The target is a head decoration protein from Rhodobacterales.

Target sequence: MTTLTEGNRAGDFVAWEEDGMYSRGVGTIGAGANYQPGAVLGEITATKKLVYWNPNAADGSETVAAVLRTPAYAAEADVTDAVLMKRHCRLKRHGLVYGPDVTTPAHREAAAQALEALGMLVS

Starting minibinder: NSEEEEERKEALLRLRFMYIRFKEMEKLFEEEGKRGTPELRAIFRKMYEKFEKFVKKYPKFVKDDPRVKRIIEIFKKYNQ

Backbone model:
């Protein structure tokens, strides 16, 4: 008997968003990982690419910028035109996905506060 | 043990992300034919400081990884 486990589905972590896709944006996911919907992202200052939020970075990705809405399979190459949650929505806390530099509950609470400052409520 | 193996995997994954970021900086400096803007260079130096602290924290897992040597080489070449 085989049990199949799927990754996060696009938008499953979104509890509510503004009509007319006002909550969304588009961006480039930088190479380095395969990303699931719900990934909390920061923006690299030099290249404008989005990668896992890394609270200990110095390259711009230390600031929360968006949450990935759609899968982005960027292990070996950038993924362009990725759909992002950027504003005016409510996100399910347990649907958020973090990279390896997020190791503590305090990190996750800081991310939630940063998302709320951007207008994305976390509950 | 499995806890040490998970710590090693996480450290190597973090090294992979750092390596990719440093390779991107190398490409930017090469393509512009110069040392970048003052702001970009300040970011580059801070990135290296974070990298040094990372290596000191996890020397058991990363000290012999060829990507560590490559990051050092990139920094020395373009921080002049």
């Amino acid at each position: 008997m085989t049990t199949l486990t799927e990754g996060n589905r696009a938008g499953d972590f979104v509890a509510w968003e503004e009509d007319g896709m006002y909550s969304r944006g588009v961006g480039t996911i930088g190479a380095g990982a395969n990303y699931q919907p719900g990934a909390v992202l920061g923006e690299i200052t030099a290249t404008k690419k989005l990668v896992y939020w890394n609270p200990n970075a110095a390259d711009g990705s230390e600031t929360v910028a968006a949450v990935l809405r759609t899968p982005a399979y960027a292990a070996e190459a950038d993924v362009t035109d990725a759909v992002l949650m950027k504003r005016h929505c409510r996100l399910k806390r347990h649907g958020l996905v973090y990279g390896p530099d997020v190791t503590t509950p305090a990190h996750r609470e800081a991310a939630a506060q940063a998302l709320e400052a951007l207008g994305m409520l976390v509950s | 043990n499995s806890e040490e193996e998970e710590e090693r995997k996480e450290a190597l994954l973090r090294l992979r992300f750092m390596y990719i970021r440093f390779k991107e900086m190398e490409k930017l400096f090469e393509e512009e034919g110069k040392r970048g803007t003052p702001e970009l260079r300040a970011i580059f130096r801070k990135m290296y400081e974070k990298f040094e602290k990372f290596v000191k924290k996890y020397p058991k897992f990363v000290k012999d990884d060829p990507r560590v040597k490559r990051i050092i080489e990139i920094f020395k070449k373009y921080n002049q």

All structures and binding effects here are computed predictions, not laboratory measurements.

What does Met47Gln + Lys50Asn + Glu52Leu do to the starting design? Predicted affinity is far lower, and the mutant has no reliable pose. On the binder's second helix, Met47 originally rests against target Asp59, while Lys50 meets Asn56 and Ala58 and hydrogen-bonds to the Asn56 backbone. Glu52 has no steady partner. Disturbed packing is plausible, but no single swap can be blamed.

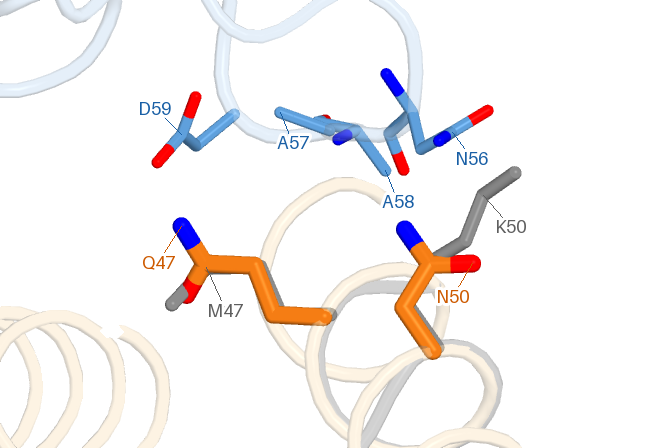
Lys50Asn and Met47Gln on the earlier pose near target Asn56 to Asp59, with old side chains gray, new ones orange and target residues blue. Here and below, any dashes link polar atoms that lie close in one sampled model; a bond that most other predictions lack is treated as absent in the text.

How does Glu24Gly + Leu40Lys + Lys46Glu fare? It scores far below the start and cannot be placed with confidence. The swaps remove Glu24's salt bridge to target Lys49, put a charge where Leu40 meets target Ala46, and reverse one near Ala58. Glycine may also loosen the first helix.

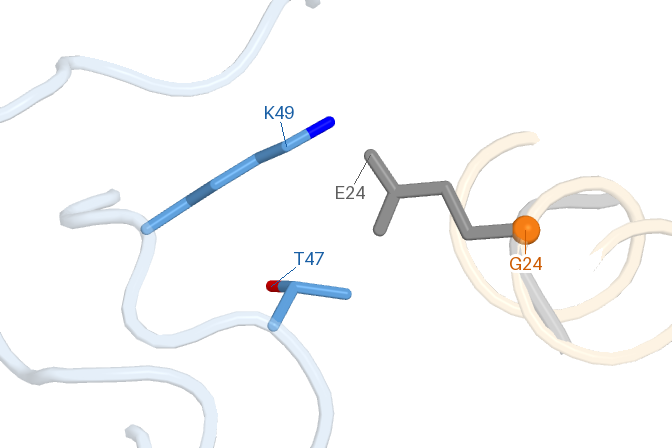
Glu24Gly on the earlier pose, beside target Thr47 and Lys49.

What about Met18Arg alone? This is a much poorer predicted binder, with an uncertain pose. Met18, on the first helix, has no steady target contact to lose, so the contacts do not explain the drop.

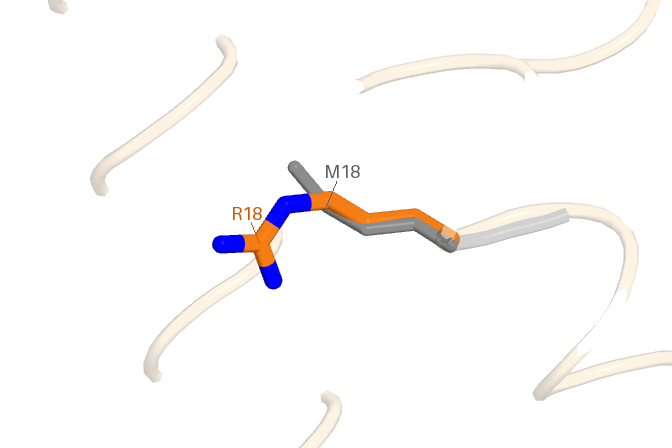
Met18Arg on the earlier pose, with no target residue close enough to draw.

What happens with Arg21His? The modelled interaction gets much weaker, and no dependable pose emerges. Binder Arg21 lies against target Ile44 and hydrogen-bonds to the Ala31 backbone, a span that the shorter histidine may not cover.

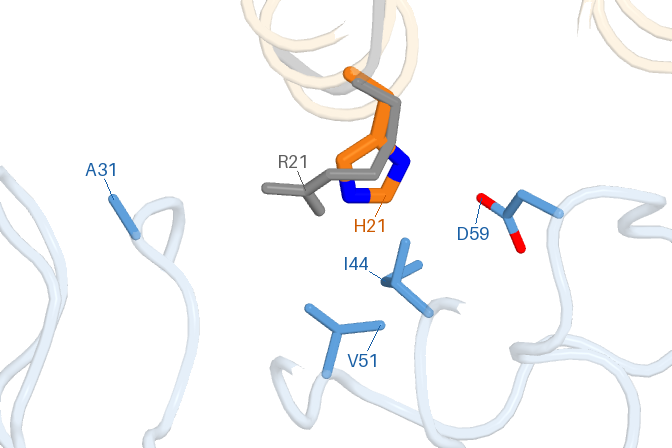
Arg21His on the earlier pose, near target Ala31, Ile44, Val51 and Asp59.

Does Glu10Val change anything? Yes, predicted affinity is higher, making this the best design so far. Glu10 has no steady contact, whereas valine brushes target Pro100, whose nonpolar ring may prefer an uncharged neighbor. The gain comes even though binder Lys50 loses its hydrogen bond to target Asn56. Val10 carries forward.

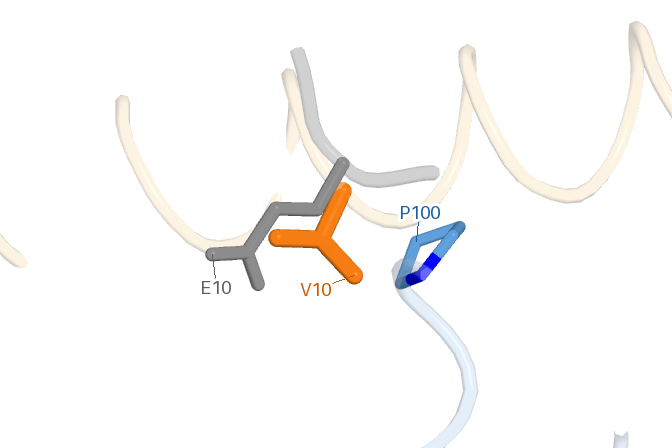
Glu10Val beside target Pro100.

Where does adding Leu13Ala lead? The mutant scores about level with the best design so far and is not kept. Alanine gives up leucine's packing against target Pro100, while binder Leu28 settles against target Ala46, perhaps compensating.

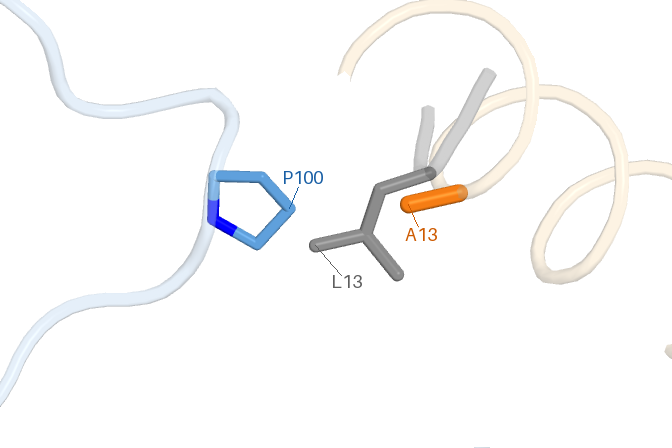
Leu13Ala beside target Pro100.

And Glu24Lys + Glu39Gln + Met47Gln? Predicted affinity is much lower, and the pose is unresolved. Glu24's attraction to target Lys49 becomes a possible repulsion, Met47 by target Asp59 turns polar, and Glu39, which grazes target Thr45, loses its charge. Their effects cannot be separated.

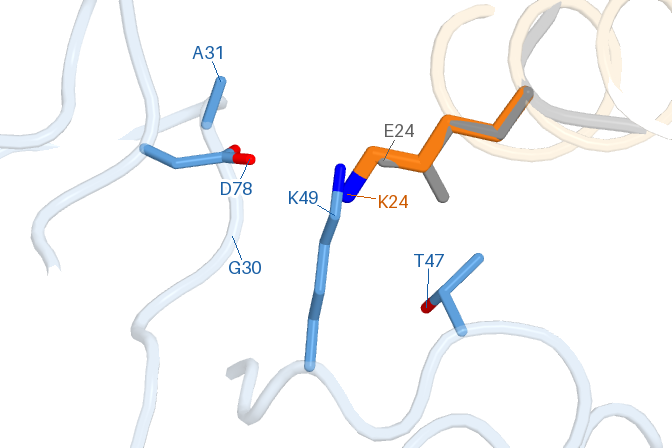
Glu24Lys on the earlier pose, near target Ala31, Lys49 and Asp78.

What is the effect of Ile43Val? The result is a far poorer predicted binder. Ile43 fits against target Thr45 and Asp59, but valine only skims Ala58 and Asp59, and binder Leu40 loses its packing with target Ala46. Isoleucine's extra carbon seems to help seat the second helix.

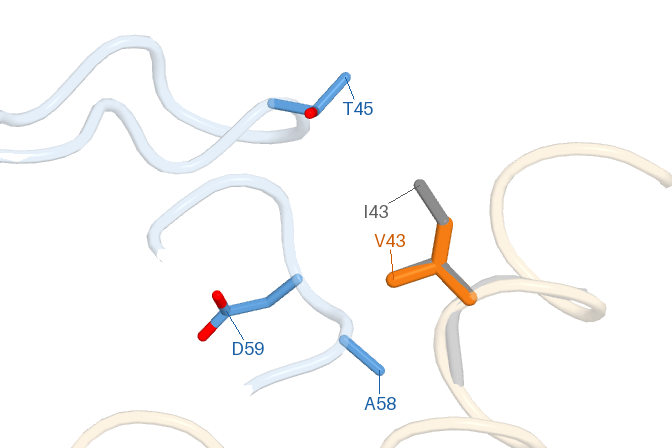
Ile43Val with target Thr45, Ala58 and Asp59.

How does Glu39Asp + Lys46Arg + Lys50Leu compare? It scores far below the best design so far. Asp39 loses a faint contact with target Thr45, Arg46 sits more firmly on target Ala58, and Leu50 trades target Asn56 for Ala57 while keeping Ala58. Leaving Asn56 may matter, but these modest shifts do not clearly explain the loss.

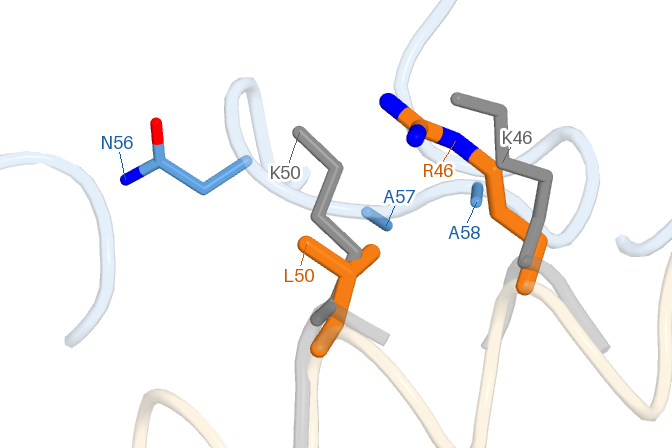
Lys50Leu and Lys46Arg with target Asn56, Ala57 and Ala58.

What comes of Arg14Gln + Phe17Gln + Met18Arg? The modelled interaction gets stronger, and all three swaps are kept. Gln14 stays against target Pro100 and Asp101, exchanging a salt bridge with Asp101 for a hydrogen bond to the Pro100 backbone. Gln17 gives up phenylalanine's packing against target Gly32, Ala33, Tyr52 and Pro100 to bond with the Gly32 backbone, and Arg18 bonds to the backbone of target Asn56.

Elsewhere, binder Ile20 and Lys50 pick up target Gly32 and Ala57, respectively. Binder Arg16 loses its bond to Ala75, Arg21 its packing with Ile44, and Glu24 its salt bridge to Lys49. Loops often leave backbone groups exposed, which may be why long polar side chains suit this surface. Since Met18Arg alone scores far below the start, its effect apparently depends on its neighbors.

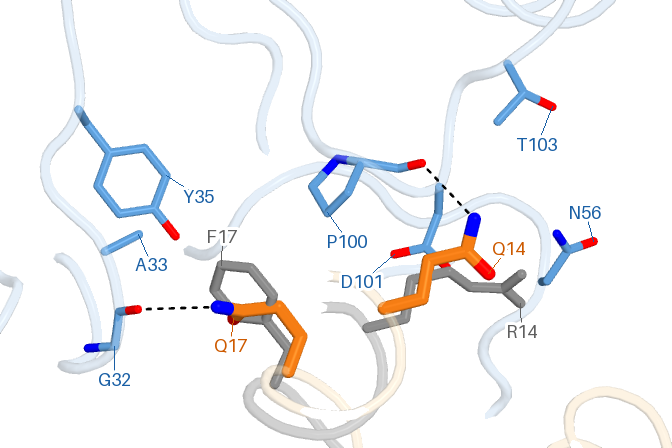
Phe17Gln and Arg14Gln near target Gly32, Ala33, Pro100 and Asp101.

What does Arg16Pro + Lys46Ile + Met47Phe do to this design? It makes a much poorer predicted binder with no trustworthy pose. Proline cannot supply Arg16's hydrogen bond to target Gly32 and tends to break helices. The other swaps alter side chains by target Ala58 and Asp59 and may contribute too.

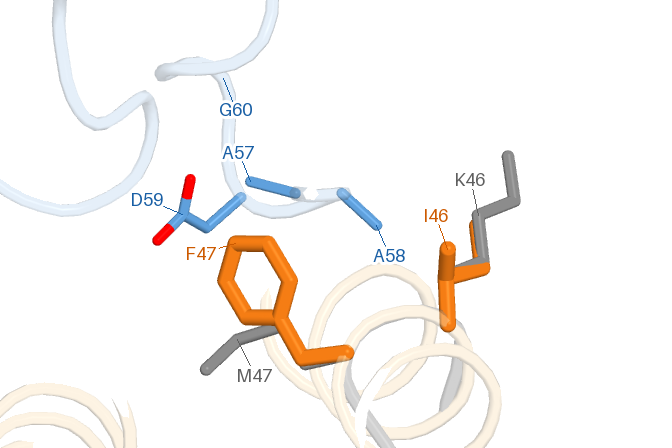
Met47Phe and Lys46Ile on the earlier pose, along target Ala57 to Gly60.

How about Leu13Arg + Gln14Glu + Lys46Glu? Predicted affinity is far lower, and the binder's placement is uncertain. Leu13 and Gln14 both lean on target Pro100, while Lys46 grazes target Ala58. Charged glutamate cannot donate Gln14's hydrogen bond and may repel target Asp101, one possible cause among several.

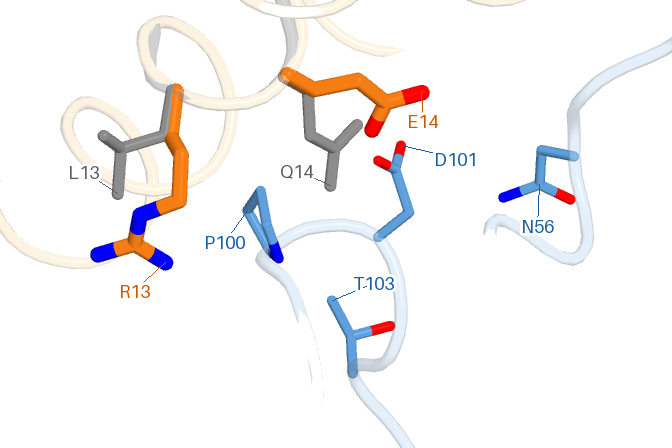
Gln14Glu and Leu13Arg on the earlier pose, near target Pro100 and Asp101.

What follows from Leu13Phe + Gln14Arg + Gln17Gly? The modelled interaction gets far weaker, without a convincing pose. The mutant adds bulk by target Pro100 and removes the glutamines that bond to the Pro100 and Gly32 backbones. Glycine could also destabilize the helix.

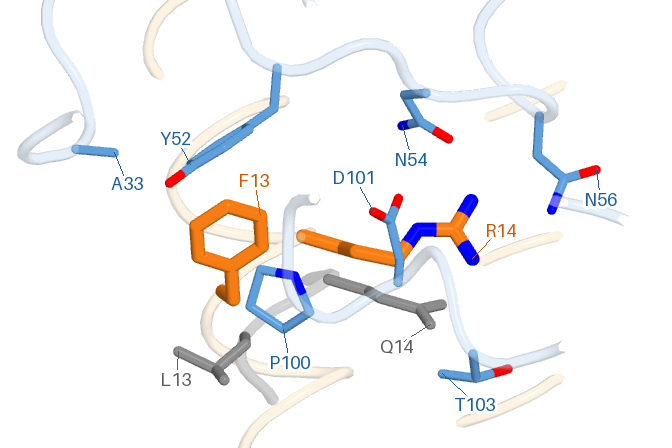
Gln14Arg and Leu13Phe near target Tyr52, Asn56, Pro100 and Asp101.

Does Leu40Asn make a difference? Predicted affinity is essentially unchanged, so Leu40 stays. Either side chain only brushes target Ala46, suggesting that this position contributes little here.

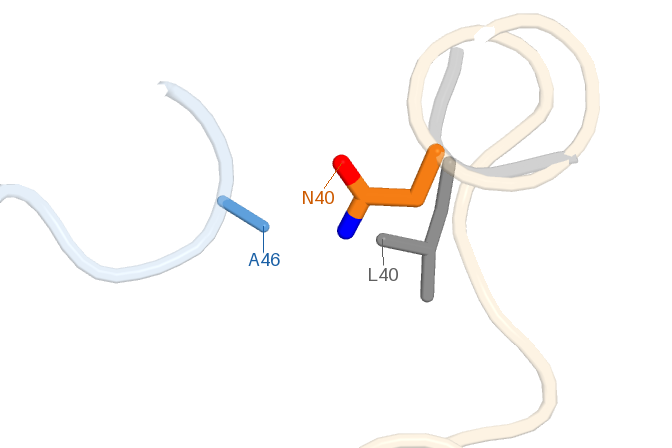
Leu40Asn beside target Ala46.

Where does Leu13Val land? It scores far below the best design so far. Valine still rests on target Pro100, but binder Ile20 loses its packing with target Gly32. Size alone seems an unlikely cause, given the earlier tolerance of alanine. Valine's branching near the backbone may instead shift the helix.

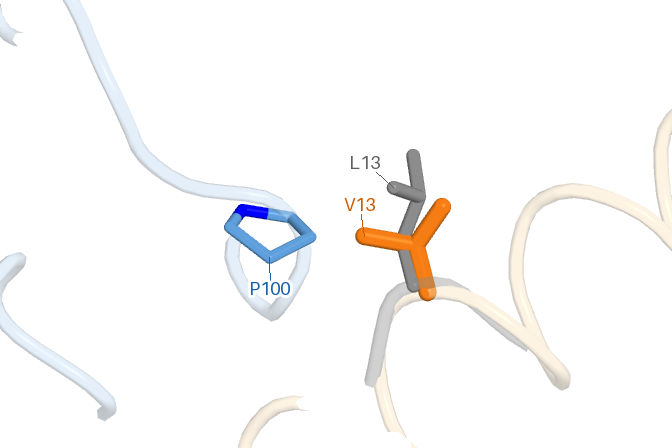
Leu13Val beside target Pro100.

What is the result of Arg21Pro + Glu24Arg + Ile43Tyr? This mutant is a far poorer predicted binder and finds no clear pose. Arg21 bonds to the backbone of target Ala31, which Glu24 also grazes. Proline removes that bond and may kink the helix, while tyrosine may crowd Ile43's spot by target Thr45 and Asp59.

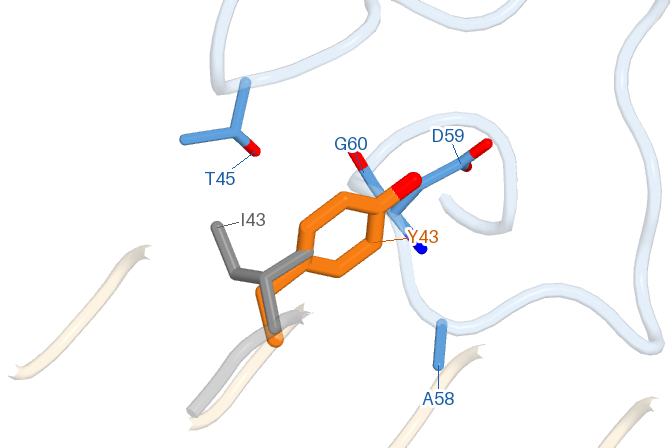
Ile43Tyr on the earlier pose, near target Thr45, Ala58 and Asp59.

How does the binder respond to Arg16Glu + Leu28Ile + Glu39Phe? Its modelled interaction gets much weaker, leaving the pose in doubt. Leu28 only skims target Ala46 and Thr47, as Glu39 does Thr45. Losing Arg16's bond to the backbone of target Gly32 is therefore a reasonable suspect, though unproven.

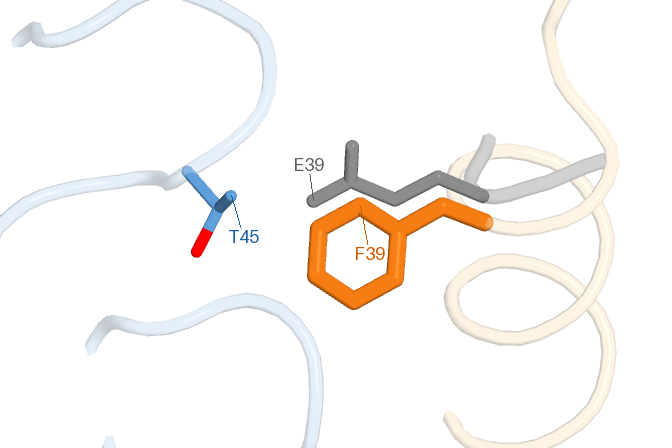
Glu39Phe on the earlier pose, beside target Thr45.

What does Arg18Tyr bring? Predicted affinity is much lower. Arginine's hydrogen bond to the backbone of target Asn56 gives way to a glancing contact, and binder Arg21 trades its bond to target Ala31 for packing against Ile44. The rigid ring probably cannot reach the backbone as arginine does.

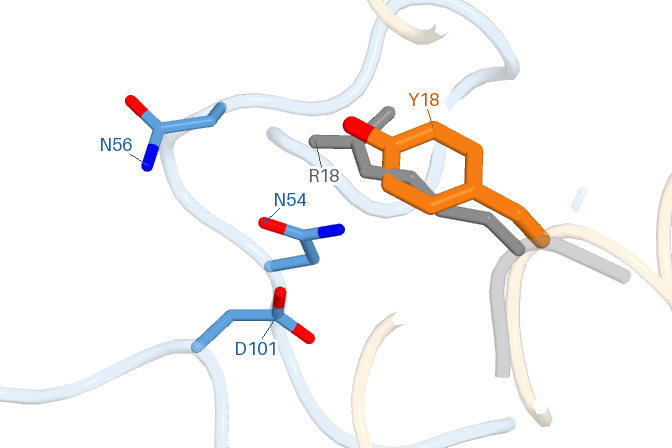
Arg18Tyr with target Asn54, Asn56 and Asp101.

And what of Ala11Val + Leu13Glu + Lys53Glu? It scores above the best design so far, and the swaps are kept. Glu13 lies against target Pro100 as leucine did, and binder Val10 now sits more firmly on that ring. Positions 11 and 53 have no steady contact before or after, while binder Ile20 and Lys50 lose their packing with target Gly32 and Ala57. A closer fit around Pro100 may explain the gain, but no one swap can take the credit.

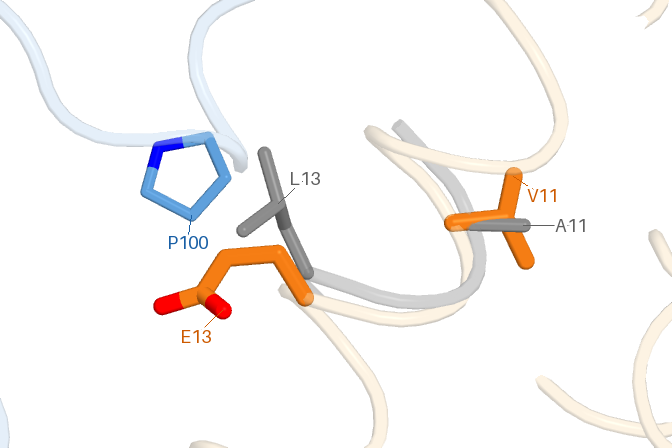
Leu13Glu and Ala11Val with target Pro100.

The overall best design carries Glu10Val + Ala11Val + Leu13Glu + Arg14Gln + Phe17Gln + Met18Arg + Lys53Glu. It is a far better predicted binder than the start, with a confidently modelled interface.

Final sequence: NSEEEEERKVVLEQLRQRYIRFKEMEKLFEEEGKRGTPELRAIFRKMYEKFEEFVKKYPKFVKDDPRVKRIIEIFKKYNQ

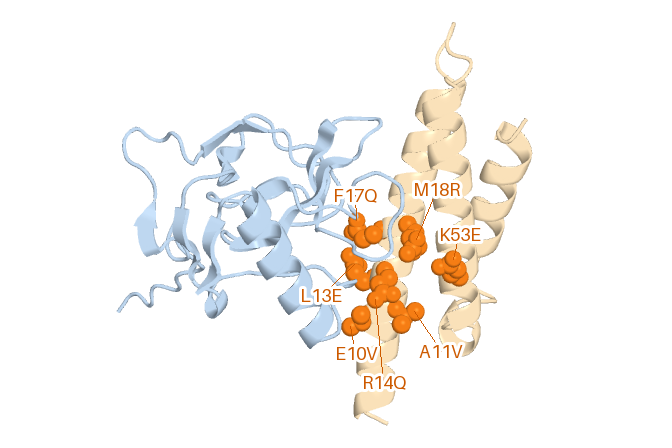
The whole final complex, with the target pale blue, the binder pale orange and side chains that differ from the start as orange spheres.

The predictions favor a binder whose first helix packs around target Pro100 and hydrogen-bonds to the backbone of the target's loops. Binder Val10 supplies a small nonpolar contact with Pro100, and position 13 can pack there with leucine or, alongside other swaps, glutamate. Long hydrogen-bond donors serve the loops: Gln14 reaches target Pro100, Arg16 and Gln17 reach Gly32, and Arg18, in this setting, reaches Asn56. On the second helix, the predictions favor hydrophobic Ile43 against target Thr45 and Asp59, with Met47 beside it, although methionine is never tested alone.

The clearest swaps to avoid in the binder are valine at 13 or 43, tyrosine at 18, histidine at 21, and arginine at 18 in the otherwise unchanged starting design. Combined swaps also argue, less directly, against proline or glycine within the first helix and acidic side chains at 14 or 16.